A phenylalanine in a surface loop is the most distinctive residue at this site on nitroreductase from Peptoniphilus. The binder set against it is a helical minibinder of 76 residues. Every structure and binding outcome here comes from prediction, and none has been measured.

Target sequence: MLKDLIKERRSIRQYKEDAVDKELVKELLKFSLMGPSYKSARPVEFLVVDDKEVLEKLSGVGSFSTKYIADVPMAIVILADTETTTTWVEESAISAAYFQLLAKEEGLDTCWVNLKEGEASNGEEIQAYLKSFLNFPKNLKAVCMIPVGYGNERVRKRKDFEVDEKIHYNTF

Starting binder: MTDAQLDAEVDVLDAANEQNYDADHEGTITAPDLAANLDSSMRKLIAYEAQAQDEDLRLDIADLQQRVAQLQGFMQ

Structure prediction before any mutation:
């Protein structure tokens, strides 16, 4: 079950127009916060976006590669409090990975879109760009966004691989 | 080319398409270079589809064509 979900989860960038149930997403986000948290800080917060005008603005974080975001039914912006813990990136990544697997179990597809660093298509620093319309406080930083919806593309099956060269015992 | 050889080439183009998305997002590729990469990938995928005999491989090629075309469309 879990291993199959890990194999089947792929980055999907074409989505059906079907709306995503917000109560379902709320439940999945609750479970996504149940990962390990350094000193129980829980720095991760979520913005659930399904407003078409806000999605259009989110699509502007890249040049061409993120234009599809304007057409997704929903995107989850993962924010983290950078002032309460040094592990805010790690905890954001754990929550994102949990959410992507939980979504896949429900028949939803997702993609990781990096937001932590860079420039938006208009040349603004990406956090300033995002804050201009998402209005999150300065102690929070956007780490990534996760479009979520019913996938509308087929992605080729993962190929098997040998892991032996990545595993080291007792020393490097 | 055999289906095994075509399958390996499709893996290369699949990885290249992911790299194109990453490079565009990072701002490390110019629009003309991105367009050239996508045009090159599409021409190869069309040729490979014509040679492929296995149905799953043909579907994989068609699906990758669609993903390449999506990014091409955004550039127009």
């Amino acid at each position: 079950m879990l291993k199959d979900l890990i194999k089947e989860r792929r980055s999907i960038r074409q989505y059906k127009e079907d709306a995503v149930d917000k109560e379902l997403v709320k439940e999945l986000l609750k479970f996504s916060l149940m990962g390990p948290s350094y000193k129980s800080a829980r720095p991760v917060e979520f913005l659930v976006v399904d407003d078409k005008e806000v999605l259009e603005k989110l699509s502007g974080v890249g040049s061409f590669s993120t234009k599809y975001i304007a057409d997704v039914p929903m995107a989850i912006v993962i924010l983290a409090d950078t002032e309460t813990t040094t592990t805010w990136v790690e905890e954001s990544a754990i929550s994102a990975a949990y959410f992507q697997l939980l979504a896949k179990e429900e028949g939803l597809d997702t993609c990781w879109v990096n937001l932590k660093e860079g420039e938006a298509s208009n040349g603004e620093e990406i956090q300033a760009y995002l804050k201009s319309f998402l209005n999150f406080p300065k102690n929070l930083k956007a780490v990534c966004m996760i479009p979520v919806g019913y996938g509308n593309e087929r992605v080729r099956k993962r190929k098997d691989f040998e892991v032996d060269e990545k595993i080291h015992y007792n020393t490097f | 080319m055999t289906d095994a050889q075509l399958d390996a080439e499709v893996d290369v183009l699949d990885a290249a398409n992911e790299q194109n998305y990453d490079a565009d997002h990072e701002g490390t590729i110019t629009a003309p270079d991105l367009a050239a990469n996508l045009d090159s990938s599409m021409r190869k995928l069309i040729a490979y589809e014509a040679q492929a005999q296995d149905e799953d491989l043909r579907l994989d090629i068609a699906d990758l064509q669609q993903r390449v075309a999506q990014l091409q469309g955004f550039m127009q």

That phenylalanine, target F64, meets binder D24, A31, L71 and M75. Elsewhere, target R13, R154, R156 and K159 form salt bridges with acidic residues on the binder's first and third helices. Each round makes its changes to the template, meaning the best design so far.

Problem: Binder F74, on the third helix, rests against target K67 and Y68. Is F74N favourable or unfavourable for binding?

Solution: Neither; the prediction looks neutral, and the template stays. The asparagine loses target Y68 but keeps K67, touches F64 and hydrogen-bonds to its backbone. Binder H25 loses a backbone hydrogen bond to target S65. Gains and losses probably cancel.

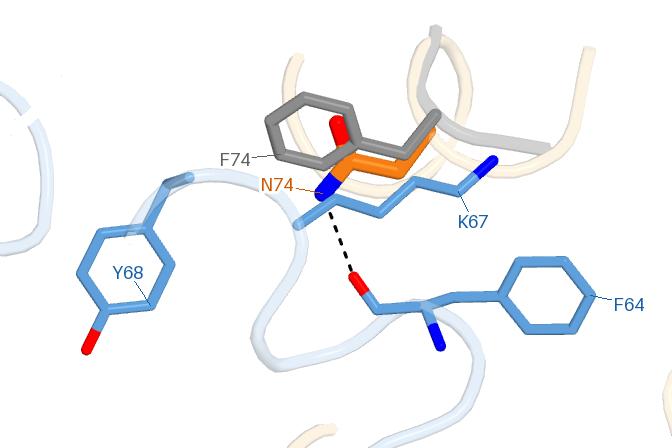
F74N beside target F64, K67 and Y68, with the old side chain gray, the new one orange and target residues blue. These views use one predicted model apiece and draw its polar contacts as dashes; the discussion ignores those that don't recur across predictions.

Problem: Binder Q70, on the third helix, touches target Q14 and hydrogen-bonds to the backbone of R13. Where does Q70H stand relative to the template?

Solution: Ahead in predicted binding, so it becomes the template. Histidine keeps the contact with target Q14 but gives up the hydrogen bond. Binder H25 now reaches target T66, binder L34 reaches target F64, and binder R67 reaches target V155. The benefit may come from closer seating across the interface.

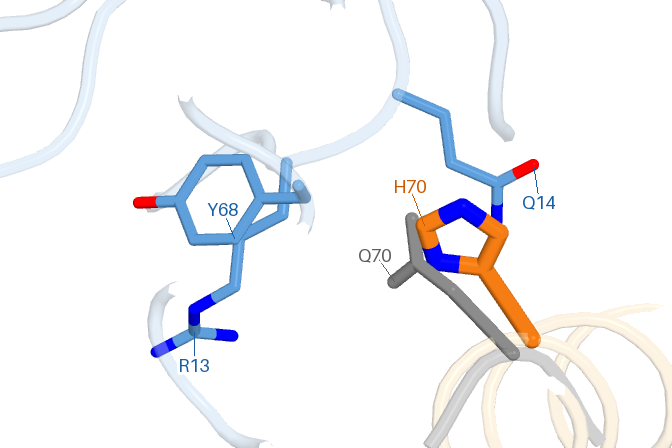
Q70H with target R13, Q14 and Y68.

Problem: Binder H25, on the first helix, touches target V61 and T66 and hydrogen-bonds with S65 and N114. Binder S40, on the second, has no lasting target contact. Is H25Y+S40D tighter, looser or the same?

Solution: Tighter, as modelled, and both changes enter the template. Tyrosine keeps those contacts and adds packing against target G62 and N114, while D40 still makes no lasting contact. Binder D14 gains contact with target R156, and binder Y21 loses a backbone hydrogen bond to target S65. The larger ring plausibly fills its niche better, though neither change is tested alone.

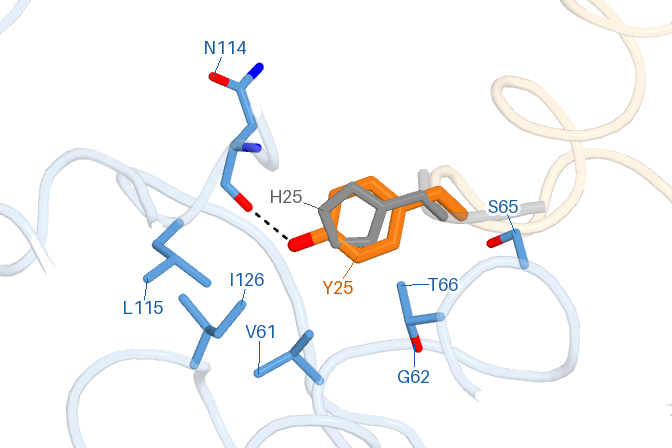
H25Y among target V61, G62, S65, T66 and N114.

Problem: Binder D60, on the third helix, forms a salt bridge with target R156. Should we expect D60E to improve the binder?

Solution: No, expect no meaningful change, so D60 stays. Glutamate makes the same bridge, suggesting that the arginine can accommodate either length of acid.

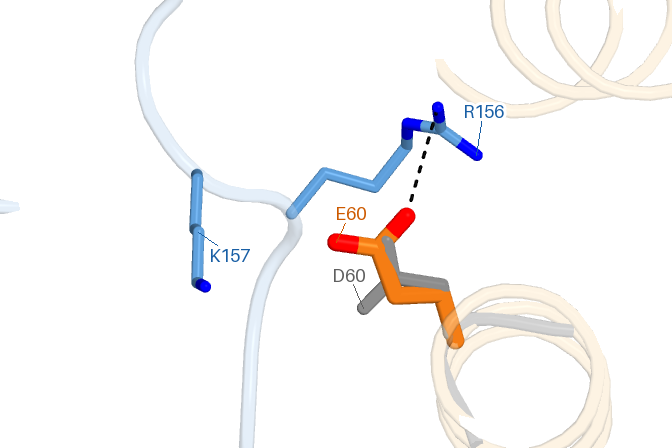
D60E near target R156 and K157.

Problem: Binder Y21, on the first helix, lies against target R13 and S65. Is Y21W favourable or unfavourable?

Solution: It is predicted to be neutral and is not kept. Tryptophan retains both contacts, reaches target Y68 and adds a backbone hydrogen bond to S65. Binder Y25 and H70 also gain contacts, but binder L34 leaves target F64 and binder Q66 loses its hydrogen bond to target Q14. The bigger ring seems to fit with no net benefit.

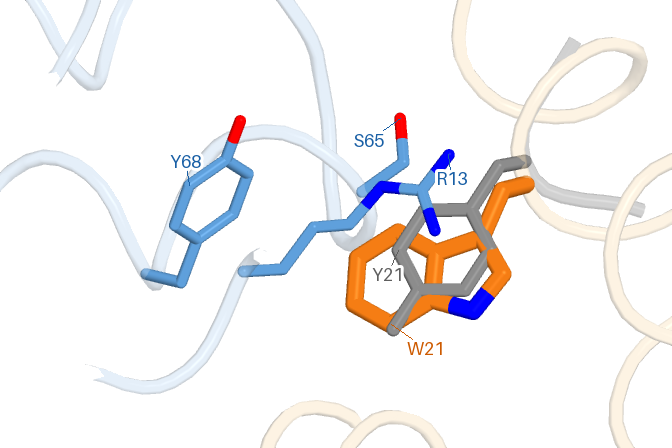
Y21W with target R13, S65 and Y68.

Problem: Binder V10, on the first helix, touches target R156, while binder F74 rests on target K67 and Y68. Where does V10A+F74Y stand against the template?

Solution: Far behind in the prediction, and it is dropped. No reliable bound structure emerges, so there are no contacts to explain the result. Alanine may offer the arginine too little surface, or the tyrosine hydroxyl may fit poorly.

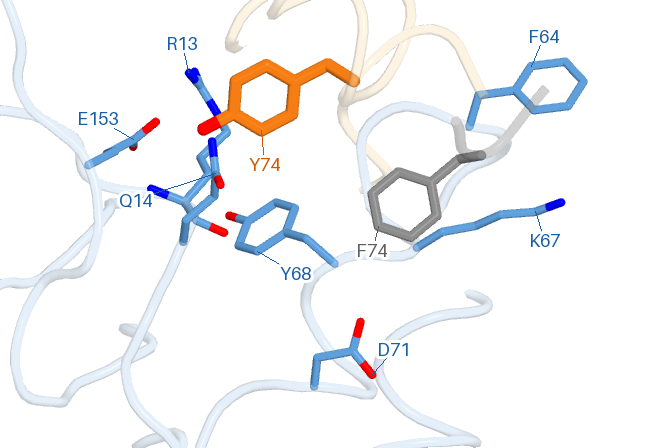
F74Y overlaid on the template's pose, near target F64, K67, Y68 and D71.

Problem: Binder D11, on the first helix, forms salt bridges with target R156 and K159, and binder D60 also pairs with R156. Is D11G+D60L tighter, looser or the same?

Solution: Much looser, by prediction, and the template stands. The model cannot place this variant with confidence. Removing both acids probably leaves the basic patch short of partners, and glycine can weaken a helix, but the effects cannot be separated.

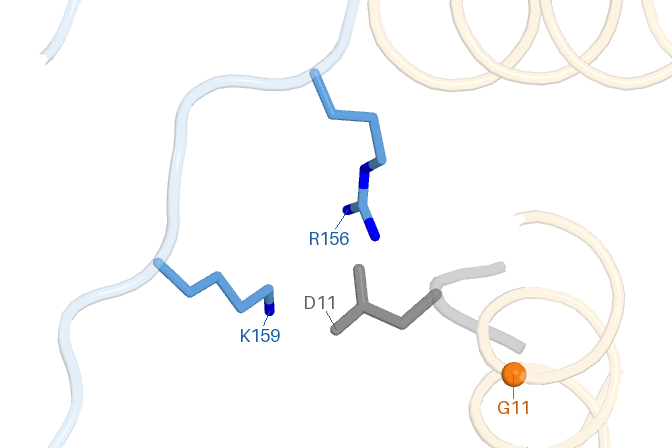
D11G overlaid on the template's pose, with target R156 and K159.

Problem: Binder D7, on the first helix, forms salt bridges with target R156 and K159. Binder Q66, on the third, hydrogen-bonds to target Q14. Should we expect D7S+Q66N to help?

Solution: No, expect about the same binding; neither change is kept. Serine loses the bridges but hydrogen-bonds to target R156, the shorter asparagine only grazes target Q14 and E153, and binder D14 loses its contact. The lost interactions appear dispensable, perhaps because binder D11 and D60 still supply charge.

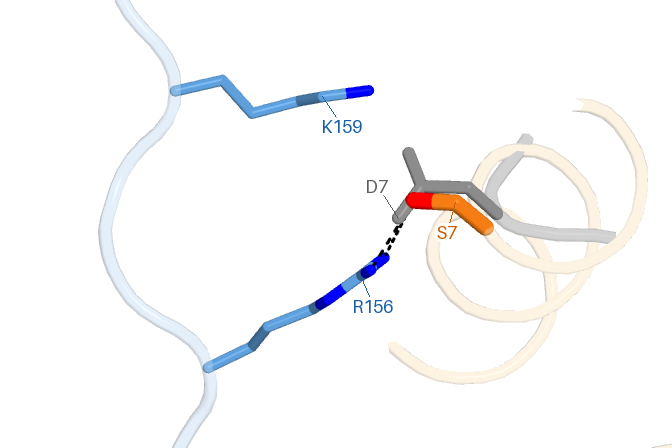
D7S beside target R156 and K159.

Problem: Binder D14, on the first helix, touches target R156, and binder F74 lies on target K67 and Y68. Is D14R+F74N favourable or unfavourable?

Solution: Strongly unfavourable in the model, so it is set aside. The new arginine puts positive charge next to target R156, and binder D7, V10 and D11 each lose a contact with that basic patch. N74 makes the contacts it made in the first round, when it was neutral on an earlier template. Repulsion at position 14 is therefore the likelier cause.

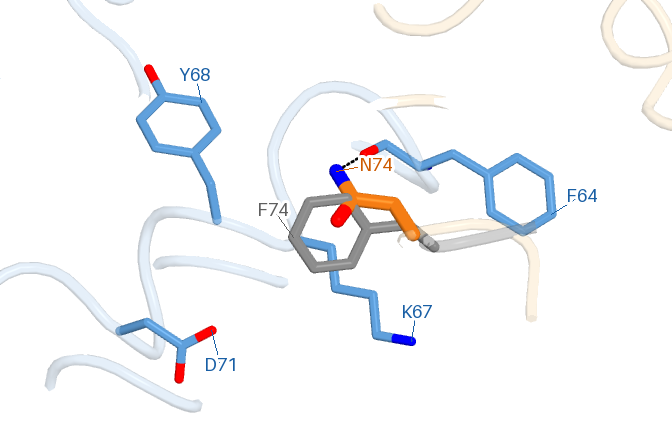
F74N among target F64, K67, Y68 and D71.

Problem: Binder Y21 packs against target R13 and S65, and binder F74 against target K67 and Y68. Where does Y21D+F74Y stand relative to the template?

Solution: Far behind in computed binding, with no trustworthy pose, and it is discarded. Aspartate could attract the arginine but lacks a ring's broad surface. Since F74Y also appears in another pair that fares badly, either change could be responsible.

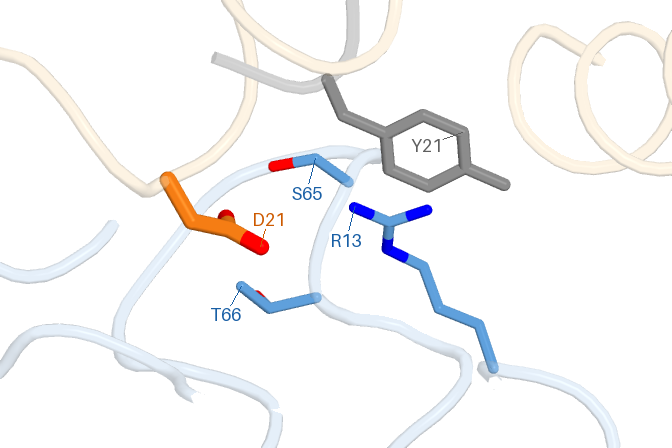
Y21D overlaid on the template's pose, with target R13, S65 and T66.

Problem: Binder D14 touches target R156, and binder D60 forms a salt bridge with it. Is D14N+D60E tighter, looser or the same?

Solution: The same, as predicted, and the template is unchanged. Asparagine keeps the contact and glutamate keeps the bridge. Position 14 apparently needs no negative charge, even though a positive one seems unwelcome.

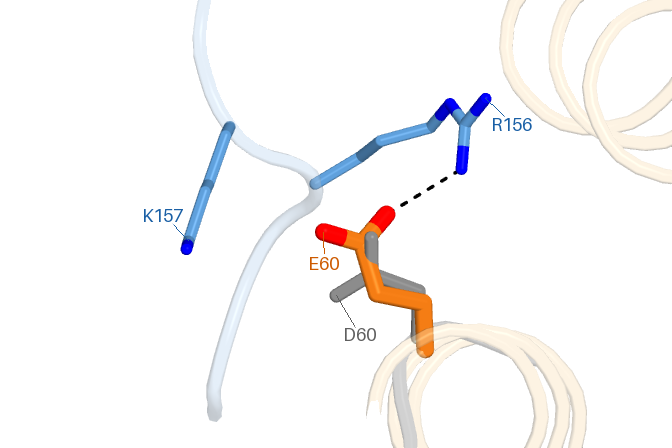
D60E alongside target R156 and K157.

Problem: Binder D24, on the first helix, hydrogen-bonds to the backbone of target F64 and S65 and to the serine's side chain. Binder D60 pairs with target R156. Should we expect D24N+D60F to improve the binder?

Solution: No, expect a large decline; the template stays. N24 has no lasting hold on the target, and F60 touches target R156 without a salt bridge. Binder D56 and L59 pick up target R154, while binder D7, V10 and D11 lose contacts. An amide may grip the loop's backbone NH groups less well than a carboxylate, but the missing acid at 60 could matter too.

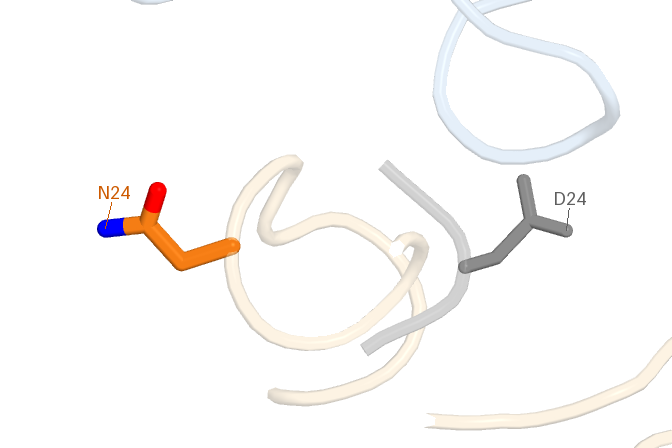
D24N, with the old binder overlaid on the new pose and no target residue near enough to draw.

Problem: Binder L57, on the third helix, only brushes target R156, while binder F74 sits against target K67 and Y68. Is L57Y+F74L favourable or unfavourable?

Solution: It is predicted to be very unfavourable and is not adopted. No dependable complex is modelled, leaving the cause open. Position 74 tolerates asparagine in the first round, so loss of its ring is an incomplete explanation; tyrosine at 57 might crowd its neighbours.

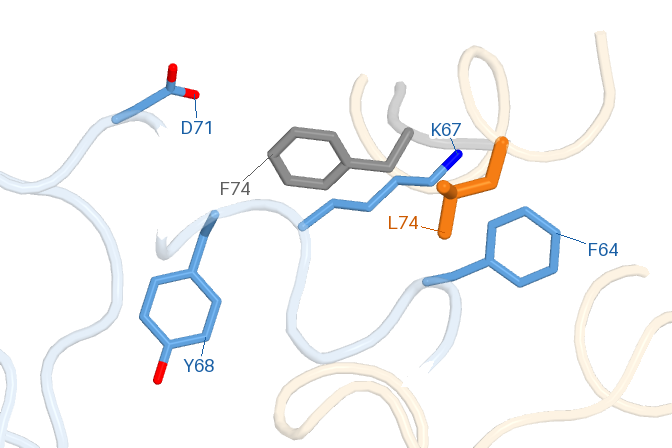
F74L overlaid on the template's pose, with target F64, K67, Y68 and D71.

Problem: Binder D63, on the third helix, lies against target R154 and forms a salt bridge with it. Where does D63N stand against the template?

Solution: Level in predicted binding, so D63 remains. Asparagine keeps the packing without the bridge, and binder D11 loses hold of target K159. These charge pairs seem to contribute little, perhaps because water competes for them.

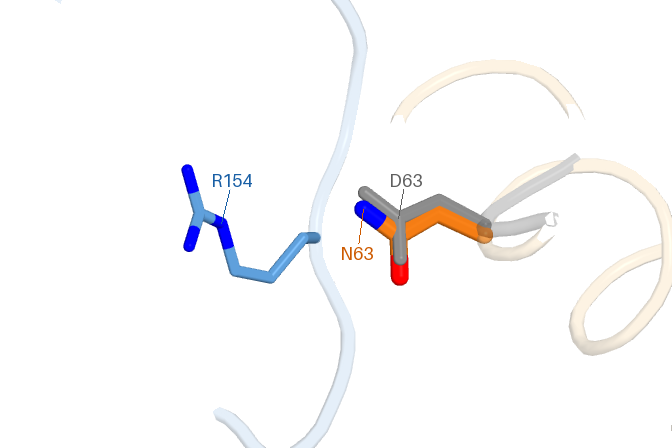
D63N next to target R154.

Problem: Binder A31, on the second helix, touches target F64. Is A31L tighter, looser or the same?

Solution: Far looser in the prediction, so alanine stays. The variant yields no convincing pose. This lone change suggests that the small methyl group leaves room for the target's ring, and that leucine crowds that space or disturbs the binder's own packing.

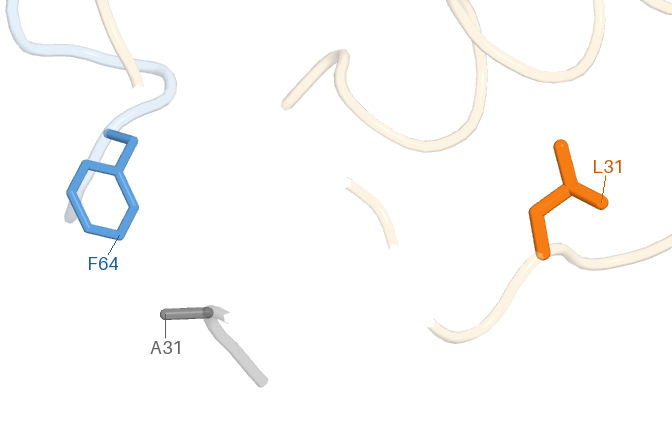
A31L overlaid on the template's pose, beside target F64.

Problem: Binder D7 pairs with target R156 and K159, and binder Y21 rests on target R13 and S65. Should we expect D7Q+Y21K to help?

Solution: No, expect a steep decline, and neither change is kept. The binder's placement becomes uncertain. Position 7 has already lost its charge without harm, so suspicion falls more on lysine, which replaces a ring with positive charge beside target R13.

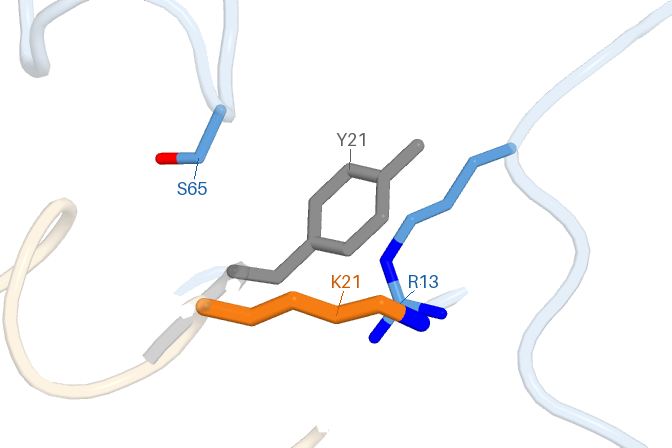
Y21K with target R13 and S65.

Problem: The ring of binder Y21 lies against target R13 and S65. Is Y21Q favourable or unfavourable?

Solution: Unfavourable, as computed, so tyrosine stays. Glutamine touches both residues and gains hydrogen bonds with them. However, binder D14 loses target R156, binder Y25 loses its backbone hydrogen bond to target S65, and contacts around target R154 rearrange. Given that tryptophan is tolerated, a broad ring seems more useful here than extra hydrogen bonds.

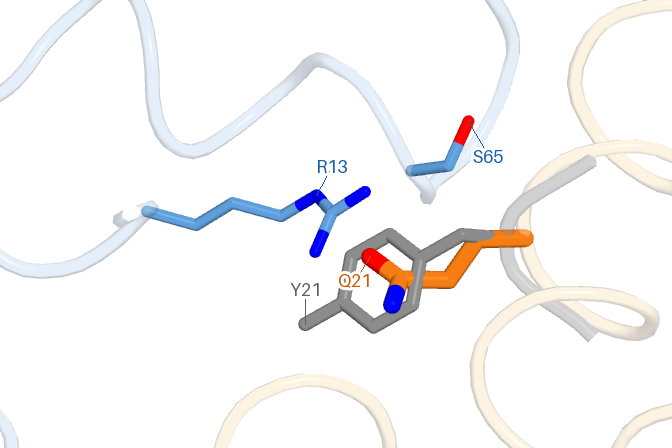
Y21Q beside target R13 and S65.

Problem: Binder Y21 contacts target R13 and S65, and binder H70 contacts target Q14. Where does Y21H+H70R stand relative to the template?

Solution: Far behind in modelled binding, and it is not kept. The binder shifts, bringing H21 to target R10, S11 and the stretch from E153 to R156. Binder R70 reaches target R13, Q14 and Y68 and forms a salt bridge with D71, while binder E18 loses its bridge to target R13. The new contacts apparently fail to make up for the original fit, and neither change can be singled out.

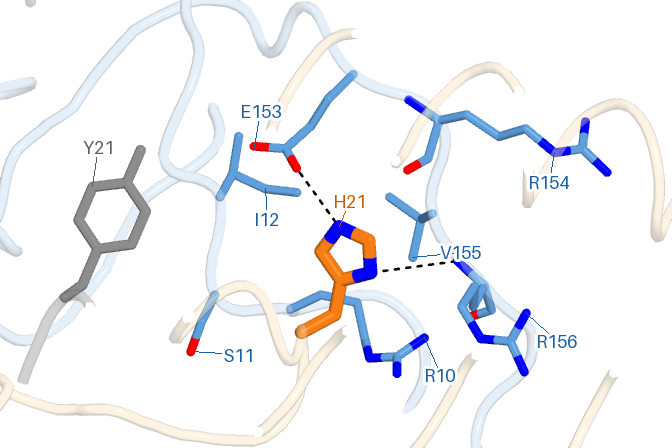
Y21H, with the old binder overlaid on the new pose, near target R10, S11 and E153 to R156.

The best design overall carries Q70H+H25Y+S40D. It is predicted to bind far better than the starting binder, with a confidently modelled interface.

Final binder: MTDAQLDAEVDVLDAANEQNYDADYEGTITAPDLAANLDDSMRKLIAYEAQAQDEDLRLDIADLQQRVAHLQGFMQ

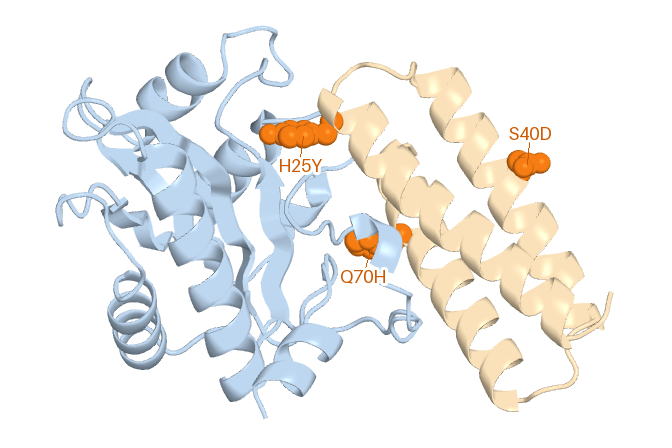
The final complex, with the target pale blue, the binder pale orange and side chains that differ from the start shown as orange spheres.

The predictions favor a snug fit around the target's F64 loop. Binder L34, L71 and M75 provide hydrophobic contact, with a small alanine at 31 where leucine fares badly. Aspartate at 24 supplies hydrogen bonds to the loop and tyrosine at 25 packs beside it, although both are judged only from paired changes. Near target R13 and Q14, the models favor a large aromatic at binder position 21 and histidine at 70. Position 74 accepts phenylalanine or, on the starting design, asparagine; tyrosine and leucine appear only in pairs that do poorly.

Around target R156, the predictions favor keeping acids at binder positions 11 and 60, again on evidence from pairs, and either aspartate or glutamate serves at 60. The charges at 7, 14 and 63 each look dispensable. The main things to avoid are positive charge facing the target's arginines, removal of several central acids at once, loss of the large ring at 21, and added bulk at 31.